The target is a type II toxin-antitoxin system HicB family antitoxin from Atribacterota, possibly a single domain of it.

Target sequence: MGYWAVVEKREKEFYACFPDIVDLEVRSKTIEEIKVLLKESLAERLQFLNKTDKPRPIARFNPTAQTTNPKKIPLYVFEFLYIKTE

Starting nanobody binder, numbered sequentially rather than by an antibody scheme: QVQLQESGGGLVQPGSSLRLSCAASGFTFYLRGMHWVRQAPGKGPEWVSIINHTGDDTNYATSVKGRFSISRDNPSKTLYLQMNSLRPEDSAVYYCARNKNYGDLTNGSLGAIDYRGQGTQVTVSS

A model of the two together, with the target as the first chain:
Amino acid sequence: MGYWAVVEKREKEFYACFPDIVDLEVRSKTIEEIKVLLKESLAERLQFLNKTDKPRPIARFNPTAQTTNPKKIPLYVFEFLYIKTE
Amino acid sequence: QVQLQESGGGLVQPGSSLRLSCAASGFTFYLRGMHWVRQAPGKGPEWVSIINHTGDDTNYATSVKGRFSISRDNPSKTLYLQMNSLRPEDSAVYYCARNKNYGDLTNGSLGAIDYRGQGTQVTVSS
């Protein structure tokens, strides 16, 4: 169980978010820290949702699905990362 | 429950210094950038300063640059604002605020804030 994150390389930083999770954005100058922040921020959000009896976001986005057309991948995408919840 | 509790405000003379503190709870403090915002009577809120999640990058509004210093202590979950050379125009309610994004800085703005505290009053009387 997990969620896909999309990483964008910007002029002075990396930016990442989860397409299936609203209002969760991560920034860092290094891709290594992006991976750490994605894991820790996801854990914090899911713990908060659980403590407030709210459902987990539905994991709909999957960039590895056979229907994904490589020519349709946005040019701004630097990397897709799968972040496990367990 | 997210809580931000400001303290350290007061009535001081021009040229004085004050140190504001903000105790944070209910969220993972070391993942979030933090802001200070102030609001003077009869005016809209004014963004003052931002600090990133580790405390190694900061920025300030031009009106306070060189006089105010933002810092944080992640183990104690505390944000600080050192205010030096205070002026009457610095009089306001000062709010500690959490950046809605994780990790390194965005530009400081009111739109980047998802939660703020109740504020602490600073009054600089001439």

All structures and outcomes here are computed rather than measured, and real binding may differ.

Do L31K and N101K improve complementarity with the target? The binder's Leu31, in CDR1, rests against target Glu40 and Glu44, while its Asn101, in CDR3, hydrogen-bonds to target Glu25.

Result: No, predicted binding worsens. The binder cannot be placed reliably, so contacts offer no explanation. Nearby glutamates are apparently not enough to make this pair of lysines welcome.

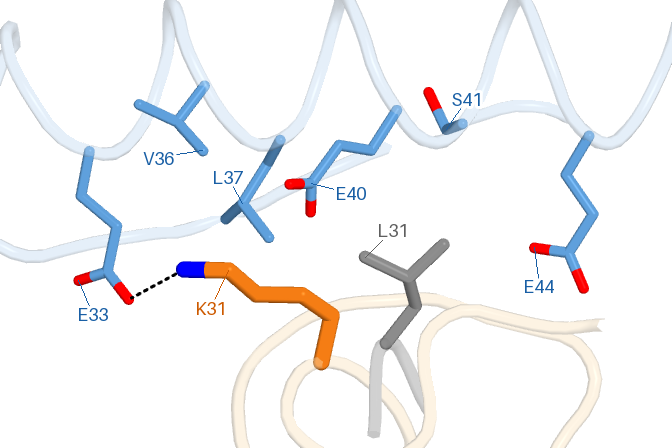
L31K near target Glu40 and Glu44, with the old side chain gray, the new one orange and target residues blue. In every panel, a dashed line is a polar contact in that particular model; only those that persist from model to model count as bonds in the text.

Briefly, what do Y30F and D104G do to binding? Binder Tyr30 in CDR1 grazes target Glu40. Binder Asp104 in CDR3 pairs backbones with target Arg27 and forms a salt bridge with target Lys29.

Result: They are predicted to impair it, and the binding arrangement becomes uncertain. Glycine cannot form the salt bridge and may loosen the loop, though losing the tyrosine hydroxyl could also matter.

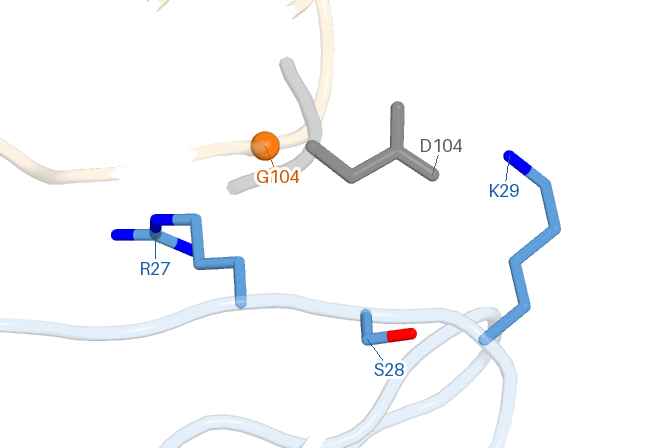
D104G, overlaid on the earlier pose, with target Arg27, Ser28 and Lys29.

Does H53Y hurt or help binding? The binder's His53, in CDR2, hydrogen-bonds to Glu33 on a target helix.

Result: It hurts in the prediction, which gives no dependable placement. The longer tyrosine may be unable to reproduce the histidine's hydrogen bond in the same space.

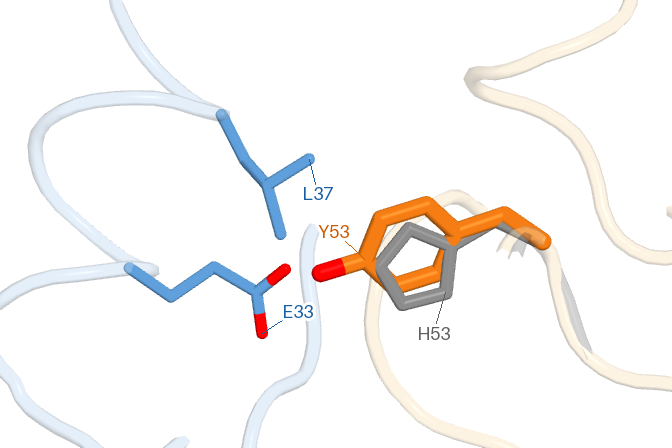
H53Y, overlaid on the earlier pose, with target Glu33 and Leu37.

Does D104Q improve the fit at the interface? This mutation changes only the binder aspartate that lies against target Arg27 and pairs with the charge of target Lys29.

Result: No, modelled binding worsens, and the new contacts are uncertain. Glutamine and glycine both lack the negative charge, which suggests that the salt bridge is worth keeping.

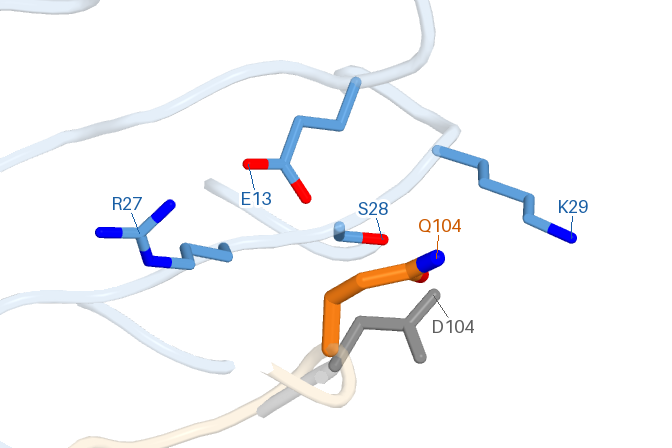
D104Q beside target Arg27, Ser28 and Lys29.

In short, how do N101A and L105W affect binding? In the binder's CDR3, Asn101 hydrogen-bonds to target Glu25, and Leu105 makes only slight contact with target Glu13 and Arg27.

Result: They greatly improve predicted binding, and both are carried forward. Ala101 sits against target Glu25, and Trp105 lies on target Tyr15 and Arg27. Binder Tyr30 gains a hydrogen bond to target Glu40, while binder Asp104 and Thr106 lose their packing against Arg27. Alanine may let the loop settle, and tryptophan offers a broad surface, but neither can be credited alone.

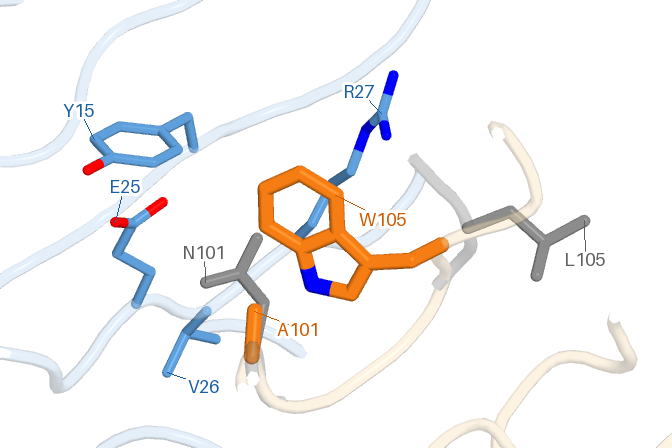
N101A and L105W with target Tyr15, Glu25 and Arg27.

Do L31Y and H53E help or hurt the best design so far? Its Leu31 contacts target Glu40, and its His53 hydrogen-bonds to target Glu33.

Result: They hurt computed binding badly, leaving no trustworthy arrangement. A glutamate at position 53 would probably repel Glu33, and the tyrosine may crowd the target helix.

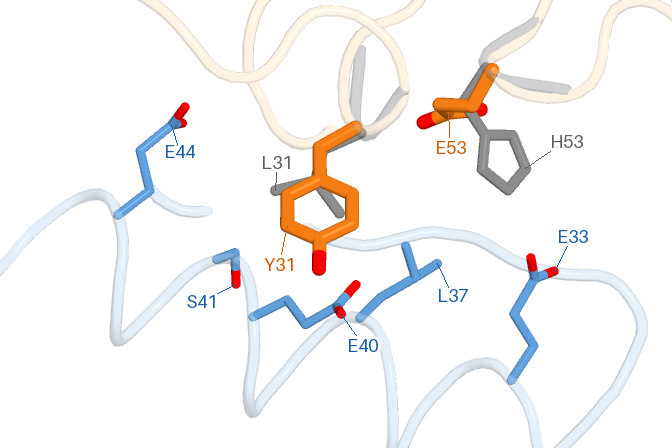
L31Y and H53E, overlaid on the earlier pose, with target Glu33, Glu40 and Glu44.

Does Y102K make the surfaces more complementary? The binder's Tyr102, in CDR3, nestles among target Leu24, Val26, Ser41 and Glu44. It also hydrogen-bonds to Glu44 and pairs its backbone with those of target Glu25 and Arg27.

Result: No, binding is expected to be far worse, and the binder's position is unresolved. A flexible, charged lysine probably cannot replace a ring that covers nonpolar residues while presenting a hydroxyl.

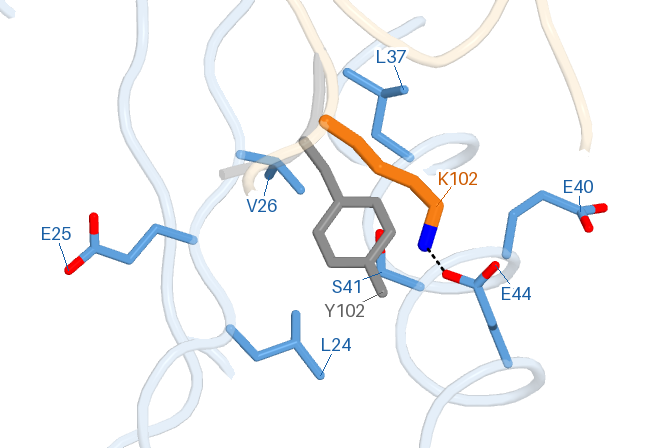
Y102K among target Leu24, Val26, Ser41 and Glu44.

Briefly, what is the effect of W105S and N107Y? Binder Trp105 covers target Tyr15 and Arg27, and binder Asn107, also in CDR3, just brushes Arg27.

Result: Essentially no effect is predicted, and neither mutation is kept. Ser105 only skims Arg27, and Tyr107 makes no consistent target contact. The tryptophan's packing may therefore be dispensable, hinting that N101A mattered in the earlier gain.

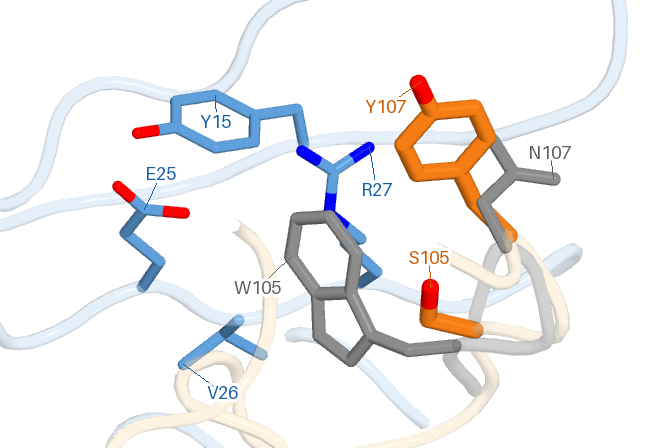
W105S and N107Y with target Tyr15 and Arg27.

Do F27H and Y102D hurt or help? The binder's Phe27, in CDR1, lightly contacts target Glu44, while its Tyr102 reaches from target Leu24 and Val26 to the helix bearing Glu44.

Result: They severely hurt modelled binding, and no clear complex emerges. Aspartate removes the ring and would bring negative charge near Glu44, a likely cause, although F27H may contribute.

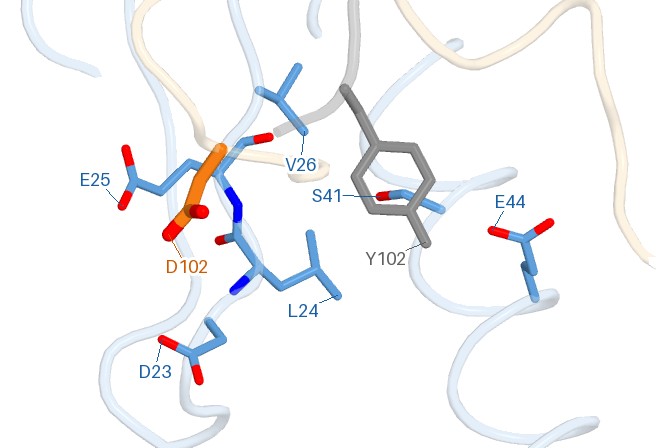
Y102D, overlaid on the earlier pose, with target Leu24, Val26 and Glu44.

Does Y102D paired with T28I improve complementarity? Binder Thr28 in CDR1 hydrogen-bonds to target Glu44 through both backbone and side chain, sharing that partner with binder Tyr102.

Result: No, predicted binding is much worse, with no reliable placement. The pair removes two hydroxyls suited to Glu44. Every design lacking Tyr102 fares poorly, so the separate cost of T28I is unknown.

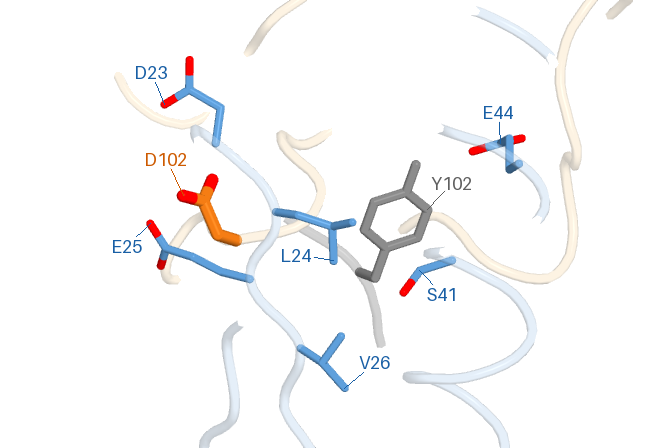
Y102D, overlaid on the earlier pose, with target Glu25, Ser41 and Glu44.

What does Y30D do to binding? In the best design so far, Tyr30 leans on target Glu40 and hydrogen-bonds to it.

Result: It sharply impairs computed binding. Asp30 has no lasting contact with the target, and the binder shifts. Aspartate is probably too short to replace the tyrosine, and its charge would oppose the acidic helix.

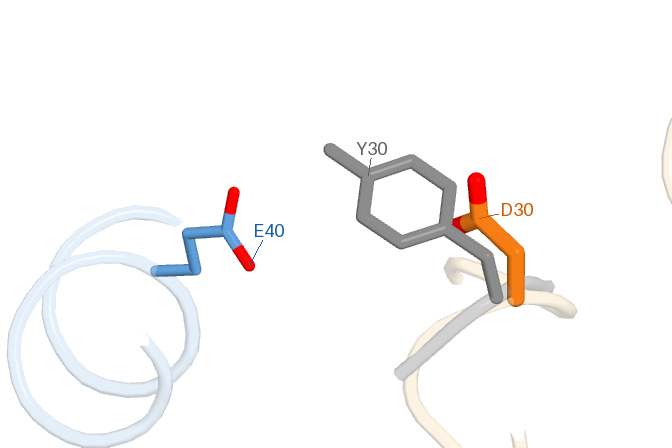
Y30D with target Glu40.

Does R32Q help or hurt? The binder's Arg32, in CDR1, forms a salt bridge with target Glu44.

Result: It is predicted to hurt binding greatly, and the pose becomes doubtful. Glutamine can still donate hydrogen bonds, so the arginine's charge and reach seem to be what count.

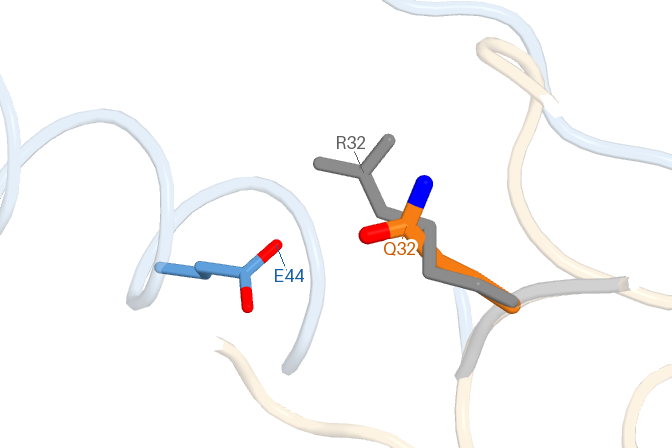
R32Q, overlaid on the earlier pose, with target Glu44.

Does D57G improve the match to the target? Binder Asp57, in CDR2, has only a glancing contact with target Lys29.

Result: Yes, predicted binding improves, and the mutation is kept. Gly57 makes no regular target contact, but binder Asp104 gains a further hydrogen bond to target Arg27 involving the backbone. The benefit may be indirect, through a small adjustment of the loops.

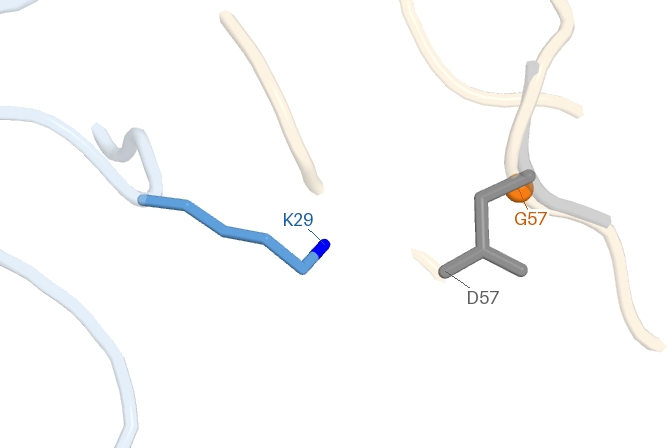
D57G with target Lys29.

Briefly, how do F29L and N107E change binding? Neither Phe29 in the binder's CDR1 nor Asn107 in its CDR3 consistently touches the target in the best design so far.

Result: They improve it in the model, and both are carried forward. Leu29 still makes no steady contact, whereas Glu107 forms a salt bridge with target Arg27. That charge pair is a plausible reason, though an indirect effect of F29L cannot be excluded.

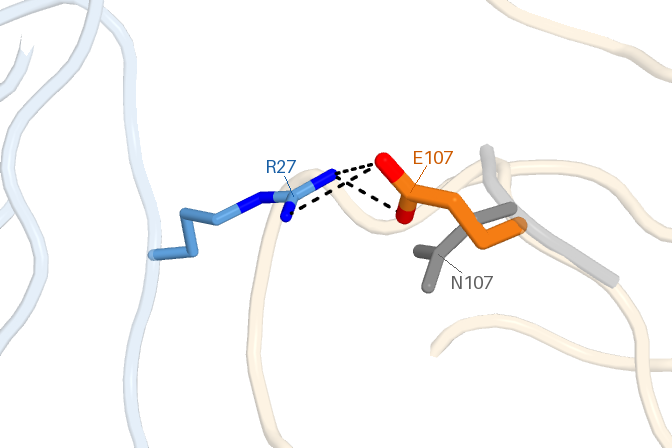
N107E with target Arg27.

Do T28H and E107Y hurt or help? Binder Thr28 hydrogen-bonds to target Glu44, and binder Glu107 pairs with target Arg27.

Result: They hurt expected binding. His28 keeps the hydrogen bonds and adds packing against Glu44, but Tyr107 has no steady hold on the target, and binder Asp104 loses its added bond to Arg27. The losses around Arg27 seem the likelier cause, although the mutations are not separated.

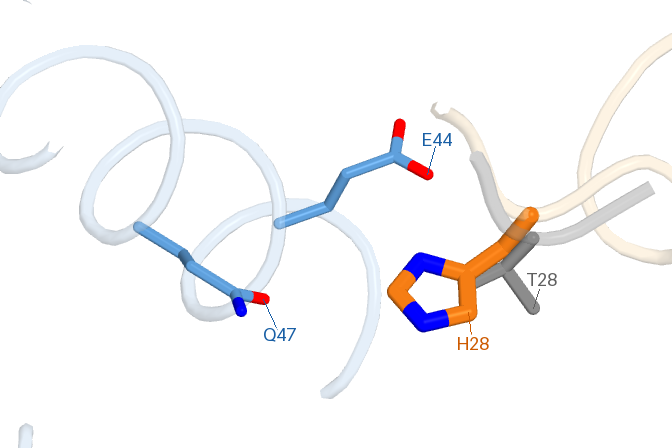
T28H with target Glu44 and Gln47.

Do H53S and W105G improve complementarity? Binder His53 touches and hydrogen-bonds to target Glu33, while binder Trp105 rests on target Tyr15 and Arg27.

Result: No, modelled binding is far worse, and the contacts cannot be trusted. Since an earlier design tolerates losing the tryptophan, suspicion falls on Ser53 being too short to reach Glu33, or on glycine making CDR3 too flexible.

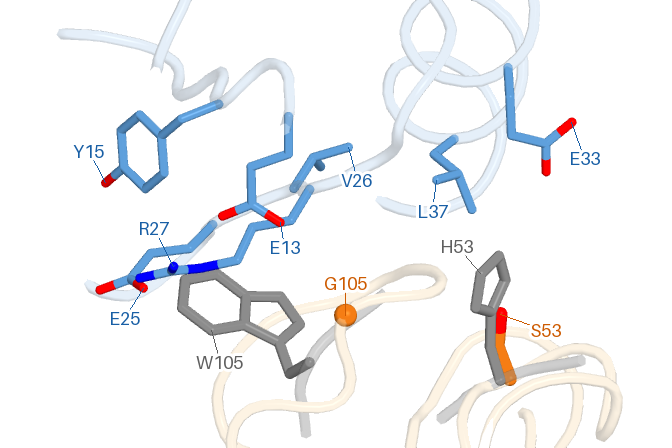
H53S and W105G with target Tyr15, Arg27 and Glu33.

In short, what does G103Y do to binding? The binder's Gly103 lightly touches target Arg27 and Leu37, and lies between the CDR3 residues that pair with the target's backbone.

Result: It strongly impairs predicted binding, with no settled placement. There may be no room for a ring here, or the loop may need a backbone shape that glycine adopts more easily.

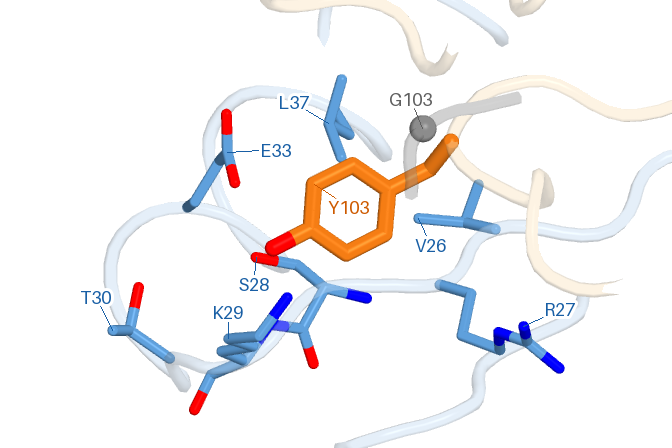
G103Y, overlaid on the earlier pose, with target Arg27, Glu33 and Leu37.

The best design overall carries F29L, D57G, N101A, L105W and N107E. It is predicted to bind far better than the starting design, and its interface is modelled with confidence.

Final sequence: QVQLQESGGGLVQPGSSLRLSCAASGFTLYLRGMHWVRQAPGKGPEWVSIINHTGDGTNYATSVKGRFSISRDNPSKTLYLQMNSLRPEDSAVYYCARNKAYGDWTEGSLGAIDYRGQGTQVTVSS

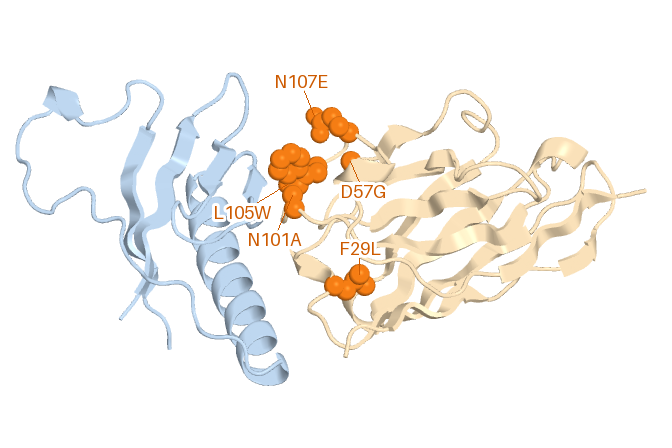
The whole final complex, with the target pale blue, the binder pale orange and side chains that differ from the start as orange spheres.

The predictions favor a binder that grips both a strand and the acidic helical face of this target. Binder Tyr102 links the two, pairing its backbone with target Glu25 and Arg27, laying its ring against target Leu24, Val26 and Ser41, and hydrogen-bonding to target Glu44. Along the helix, the favored side chains are well-placed hydrogen-bond donors: binder Thr28 and positively charged Arg32 for target Glu44, binder Tyr30 for target Glu40, with Leu31 packing alongside, and binder His53 for target Glu33.

Around the strand, the predictions favor small residues at binder positions 101 and 103, and acids facing the target's basic residues, with binder Asp104 meeting Lys29 and binder Glu107 meeting Arg27. Tryptophan fits at binder position 105 but appears optional, and glycine is preferred to aspartate at 57. The predictions argue against replacing the binder's Tyr102 with a charged residue, neutralizing its salt bridges, putting bulk at its Gly103, or pointing acidic side chains at the glutamates of the target helix.